User: The target is a eukaryotic superoxide dismutase.

Target sequence: MAGKEAPSITDLQKGAFKAGGPTRNAGGGHYNHALFWKTMGPAKESGSPSPALAKAIDEAFGSMDEMKAKFNAAATGQFGSGWSWLGVQADGKLAVVGTPNQDNPLMEGATATPMNVILGCDVWEHAYYLKYQNRRPEYVENWWNVVNWGYVSEIYDKYASKGMPVPVEG

Starting binder: MSELRRLIEEILYSILDEVIELREENPDISSAELRFEFMYRMQPYFVLMAGNPELIDIFFEVKDEVEEELRRR

Structure prediction before any mutation:
């Protein structure tokens, strides 16, 4: 194994929760932030989900607004540092889940709702961002405006809908 | 509007300088760790600018330029 190929940061997520320590925290932090920044862009280029992703959202949640409501609730329900996620479950259905700290739903054992994530929002509540704590709902709403739906649709179509984790290398 | 862009450039290129210095001080630091440090240091400014459509679009334009510079170095 060591002589032929090394696992990517994406490949390392599955075992990261069990590994614990810096592998979990730093490895999760890298994956989570890479996806976070890759799925954002200028508000003027935010667009809308592809027809396939829009249909999947409607089927899982009823509407875009209902999906956002569940996502926002997971975001505000995180006590302390954490993330809110949209992703594809093993049965192909979209779901929303929150995770603490730098855990993510790719990590076996980290959540009751494992999934291949396509979108995540960093929702820290304490020391680093304390002066903005009272503005968290505003922060999440502003974040929705800069989601790059074209890219989120692309990674849904190419990876998550096919049961594959979204790669963040590169 | 060139003043807003210049301010954002000063902020993000200052972060680039910090990350380059971190690499010089820590030769064994991986590219992945450096990109994480860059992302981490940008995030408070993203939070401050996200509510202003003009600022946030300039922020992302400059961010792309600074990230390309980081890759070249």
């Amino acid at each position: 194994m060591a002589g032929k190929e090394a696992p990517s940061i994406t490949d390392l997520q599955k075992g990261a929760f069990k590994a614990g320590g810096p592998t979990r925290n730093a490895g999760g932090g890298h994956y989570n932030h890479a996806l976070f920044w890759k799925t954002m862009g200028p508000a003027k280029e935010s667009g809308s989900p592809s027809p396939a992703l829009a249909k999947a959202i409607d089927e899982a949640f009823g509407s875009m607004d209902e999906m956002k409501a569940k996502f926002n609730a997971a975001a505000t329900g995180q006590f302390g540092s954490g993330w809110s996620w949209l992703g594809v479950q093993a049965d192909g259905k979209l779901a929303v889940v929150g995770t603490p700290n730098q855990d993510n739903p790719l990590m076996e054992g980290a959540t009751a709702t494992p999934m291949n994530v396509i979108l995540g929002c960093d929702v820290w509540e304490h020391a680093y961002y304390l002066k903005y704590q009272n503005r968290r709902p505003e922060y999440v709403e502003n974040w929705w405006n800069v989601v790059n739906w074209g890219y989120v649709s692309e990674i849904y179509d190419k990876y998550a809908s096919k049961g594959m984790p979204v790669p963040v290398e590169g | 509007m060139s003043e807003l862009r210049r301010l954002i450039e000063e902020i993000l290129y200052s972060i680039l300088d910090e990350v380059i210095e971190l690499r010089e001080e820590n030769p064994d630091i991986s590219s992945a760790e450096l990109r994480f440090e860059f992302m981490y240091r940008m995030q408070p400014y993203f939070v401050l600018m996200a509510g202003n459509p003009e600022l946030i679009d300039i922020f992302f334009e400059v961010k792309d330029e600074v990230e390309e510079e980081l890759r070249r170095r």

Reply: Every structure and effect described here is a computational prediction, unconfirmed by experiment.

User: What does P44S/L48M/F59Y do to the starting binder?

Reply: It is predicted to be very harmful. In the binder's second helix, P44 has no lasting contact and L48 only grazes target Y132, while F59 in the third helix rests against target W37. The variant cannot be placed reliably, and no single replacement can be blamed.

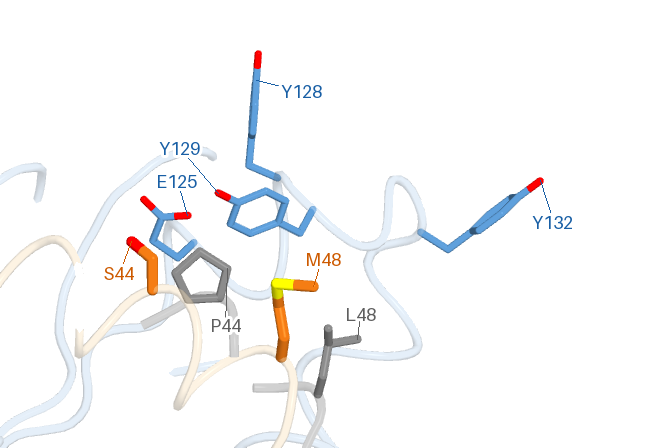
P44S and L48M near target Y128, Y129 and Y132, with old side chains gray, new ones orange and target residues blue. Here and below, any dashes link polar atoms that lie close in one sampled model; a bond that most other predictions lack is treated as absent in the text.

User: What about F36L/M39Y/F60I?

Reply: The modelled interface deteriorates. On the second helix, binder F36 covers target G29, H30 and H33, and binder M39 meets target H33, A34 and W37. On the third, F60 lies against target W37, M40, G41, P42 and V146. Reshaping these side chains may spoil their fit, but the new arrangement is uncertain.

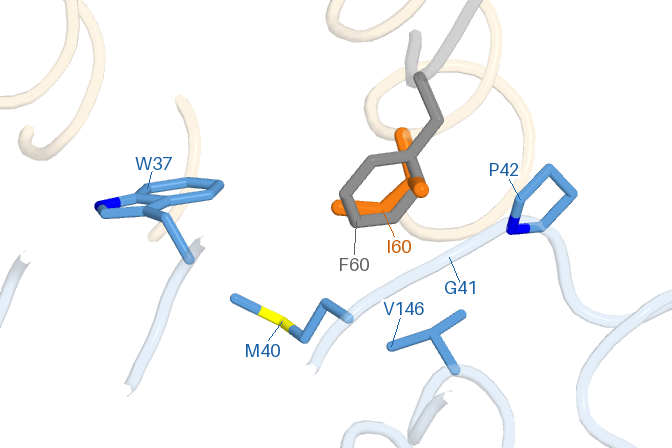
F60I beside target W37, M40, P42 and V146.

User: And R35K?

Reply: This step is predicted to be harmful. R35, in the binder's second helix, hydrogen-bonds to the backbone of target G170. Lysine keeps the charge but is shorter and may not reproduce that bond, though there is no dependable pose to check.

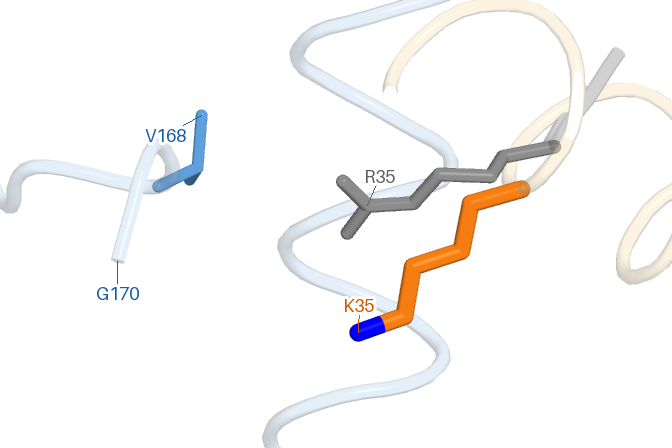
R35K with target V168 and G170.

User: How does P44I fare?

Reply: The modelled interface deteriorates, and the binder's placement becomes unclear. Binder P44 has no regular partner on the target, so contacts do not explain this. Proline can bend a helix, and that shape might matter here.

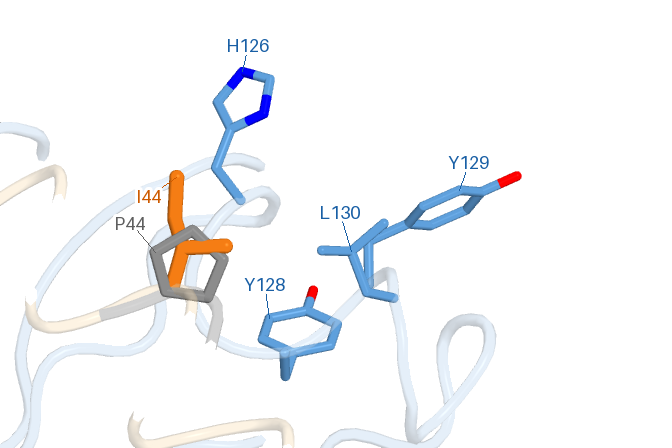
P44I near target H126, Y128, Y129 and L130.

User: What happens with F60Q?

Reply: It is predicted to be strongly harmful. The binder gives up the ring that covers the nonpolar patch around target W37, M40 and V146. Polar glutamine probably suits that surface poorly, although its own contacts are unresolved.

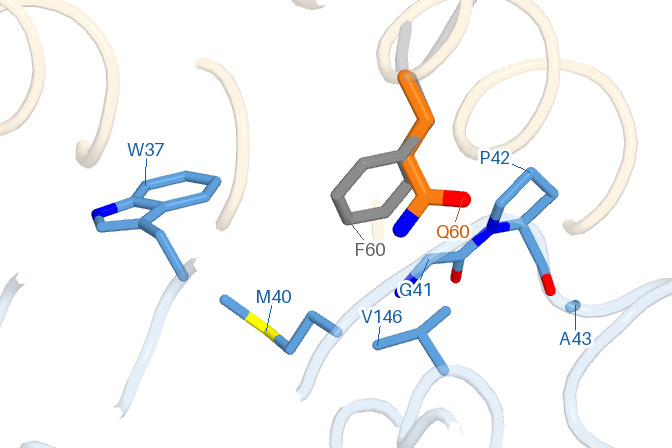
F60Q, laid onto the earlier design's pose, with target W37, M40 and V146.

User: And P44K/A50N/F60Y?

Reply: The combination is predicted to be harmful and yields no trustworthy pose. It removes the binder's second-helix proline, enlarges A50, which just brushes target N142 from the same helix, and adds a hydroxyl to the ring at position 60. Their effects cannot be separated.

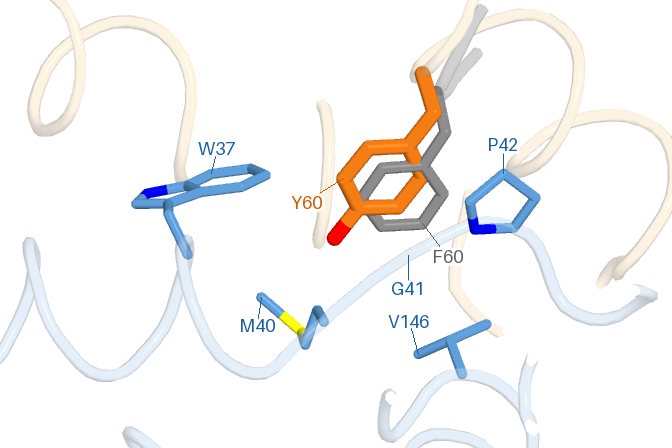
F60Y beside target W37, M40, P42 and V146.

User: What does F60E do?

Reply: The modelled interface deteriorates sharply, leaving no reliable placement. Burying a charge against target W37, M40 and V146 would likely be costly. Together with the glutamine result, this suggests that binder position 60 needs a nonpolar side chain.

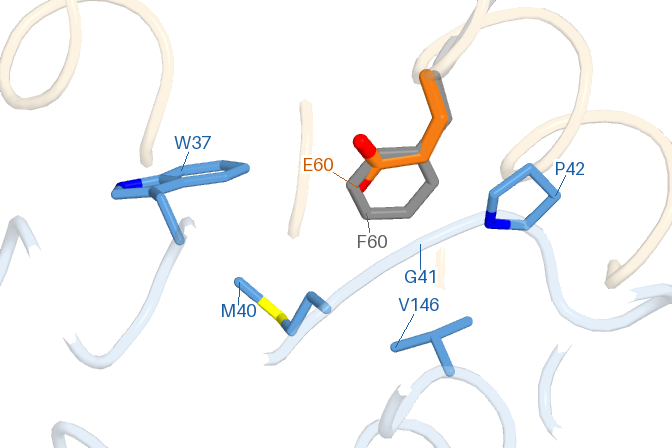
F60E, overlaid on the earlier design's pose, with target W37, M40 and V146.

User: How about Q43E?

Reply: The modelled interface improves greatly, and this variant succeeds the starting binder as the running best. Q43, in the second helix, hydrogen-bonds to target H33 and D122 and touches W37. Glutamate keeps the H33 bond, still touches W37 and D122, and adds target F36. However, it loses the D122 bond and puts a negative charge near that aspartate, so the contacts do not readily explain so large a gain.

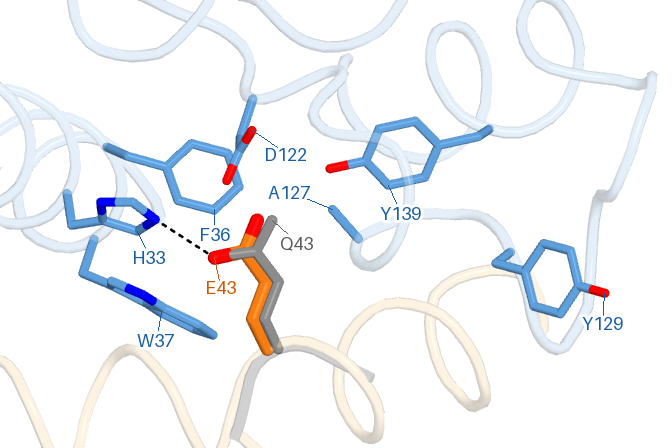
Q43E among target H33, F36, W37 and D122.

User: With E43 in place, what does A32F/Y40N/F46A do?

Reply: It is predicted to be very harmful. Along the binder's second helix, A32 skims target H30, Y40 meets target W124, and F46 spans target F36, W37, M40, Y139 and V146. Losing that broad nonpolar contact is a plausible cause, but the replacements come together and the resulting pose is uncertain.

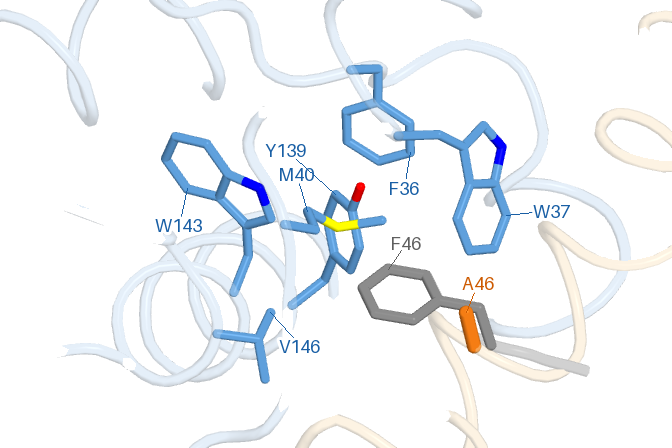
F46A with target F36, W37, M40, Y139 and V146.

User: And M42E?

Reply: The modelled interface deteriorates badly. Both side chains reach target W37 from the binder's second helix, so the contact itself survives. The likely difference is chemical: methionine's flexible, nonpolar chain suits an indole ring better than a carboxylate does.

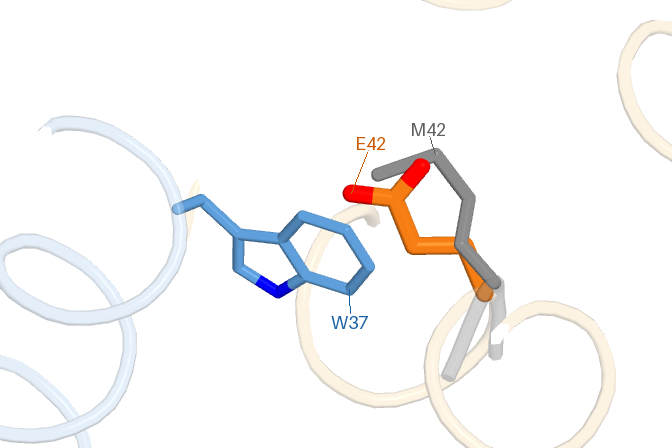
M42E next to target W37.

User: What comes of F59A?

Reply: This replacement is predicted to be highly harmful. Binder F59 leans on target W37, whereas alanine makes no lasting contact. Elsewhere, binder M39 loses target A34 and binder F46 loses target F36 and M40, although binder P44 gains target L130. The ring may therefore help seat the neighbouring helix too.

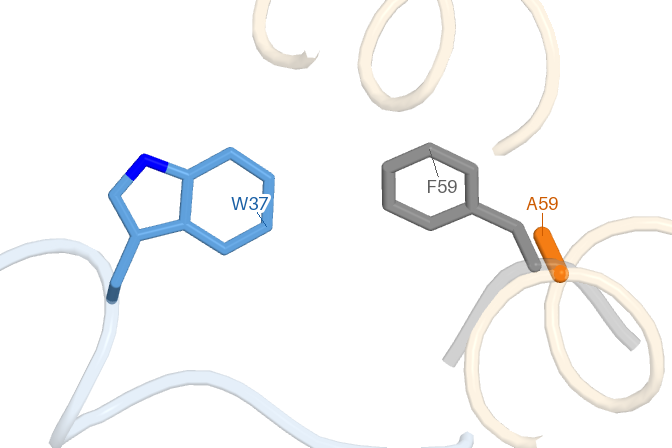
F59A next to target W37.

User: What about P53L?

Reply: It is predicted to be helpful and joins Q43E in the running best. P53, in the binder's third helix, makes no consistent contact, while leucine reaches target N145. The longer side chain probably extends the interface, and removing proline may also steady this helix.

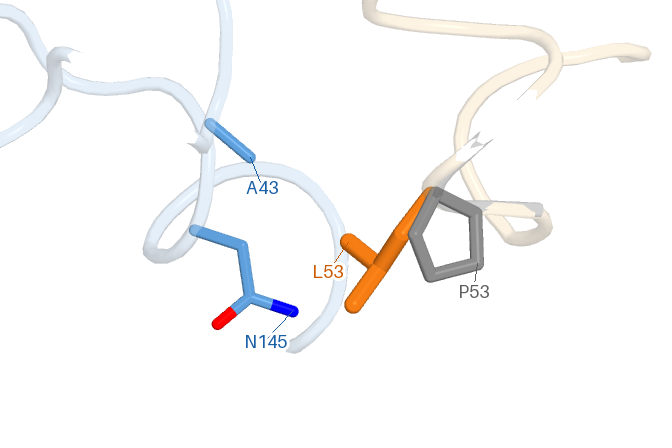
P53L with target A43 and N145.

User: How does I56Y fare?

Reply: The modelled interface deteriorates markedly. This third-helix position touches target V146 before and after, and binder L53 even gains target A43, so the contacts do not account for the decline. Tyrosine may be too bulky or too polar for the spot.

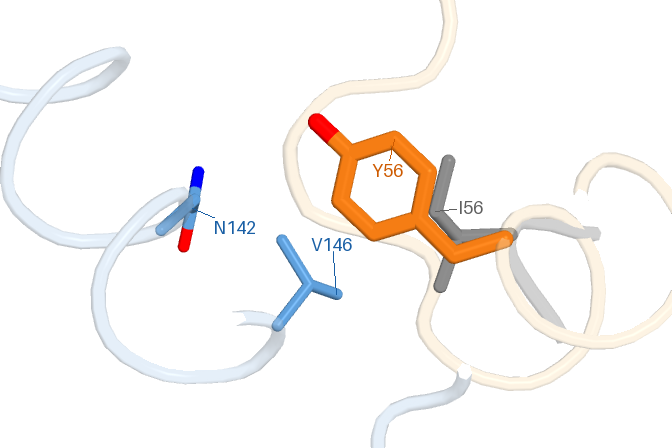
I56Y near target N142 and V146.

User: And A50L?

Reply: It is predicted to be harmless but no real help, so the running best stays as it is. Where alanine scarcely reaches target N142, leucine nestles against Y139, N142, W143 and V146. Meanwhile, binder E43 loses its hydrogen bond to target H33 and its contacts with target F36 and D122. The gains and losses may cancel.

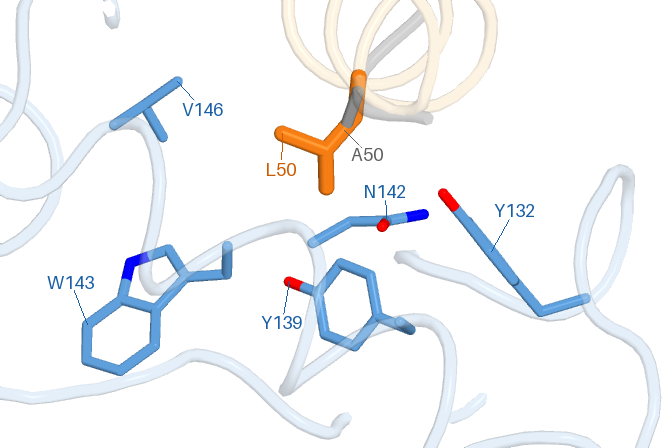
A50L among target Y139, N142, W143 and V146.

User: What does Y40M/F46L/A50L do?

Reply: The modelled interface improves, and all three second-helix replacements enter the running best. Binder Y40, which by now touches target H126, gives way to a methionine against target H33. Binder L46 keeps target F36, W37 and M40 but releases Y139 and V146, which binder L50 covers along with N142 and W143. Binder E43 stops pressing against target D122.

Since A50L alone changes little, the smaller residue at 46 may make room for L50. That is only an inference, because neither Y40M nor F46L appears alone.

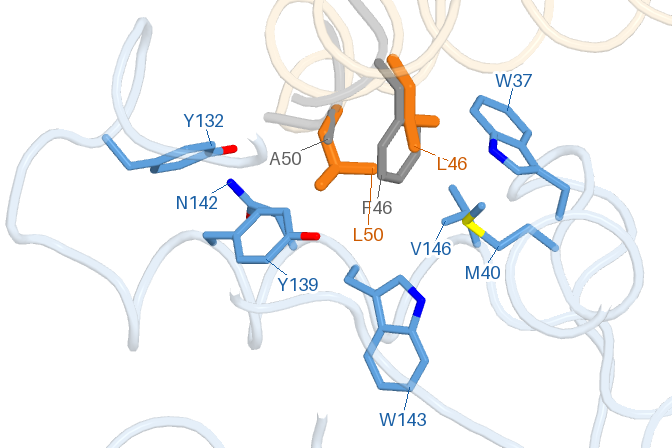
F46L and A50L with target W37, M40, Y139, W143 and V146.

User: Which design comes out best overall?

Reply: The binder carrying Y40M/Q43E/F46L/A50L/P53L. Its modelled interface is greatly improved over the start and is predicted with confidence.

Final sequence: MSELRRLIEEILYSILDEVIELREENPDISSAELRFEFMMRMEPYLVLMLGNLELIDIFFEVKDEVEEELRRR

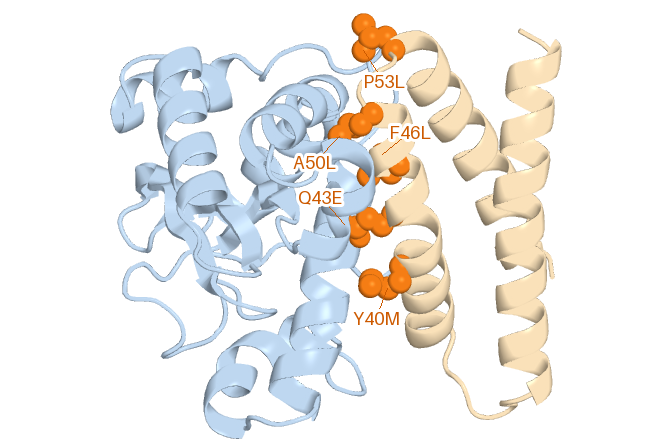
The whole final complex, with the target pale blue, the binder pale orange and side chains that differ from the start as orange spheres.

User: What does this target want from a binder?

Reply: The predictions favor a largely nonpolar face, built from two helices, around target W37. Binder M39, M42, L46, F59 and F60 all meet that ring, as do E43 and K63. Single replacements argue most clearly for keeping methionine at 42 and phenylalanine at 59 and 60. Aliphatic side chains suit the stretch from target Y139 to V146: isoleucine at 56, leucine at 53, and leucine at 50 when accompanied by binder M40 and L46. Binder F36 and M40 cover target H33, and binder V47 meets target A127, Y128 and Y132.

Among polar residues, the predictions favor glutamate over glutamine at 43, despite nearby target D122. The final model also has binder D57 hydrogen-bonded to the backbone of target A43 and K44, and binder E61 in a salt bridge with target K44, though no step tests either.

They disfavor glutamate at 42, glutamate or glutamine at 60, alanine at 59, tyrosine at 56 and lysine at 35. They also favor leaving binder P44 alone, since every variant that replaces it fares worse.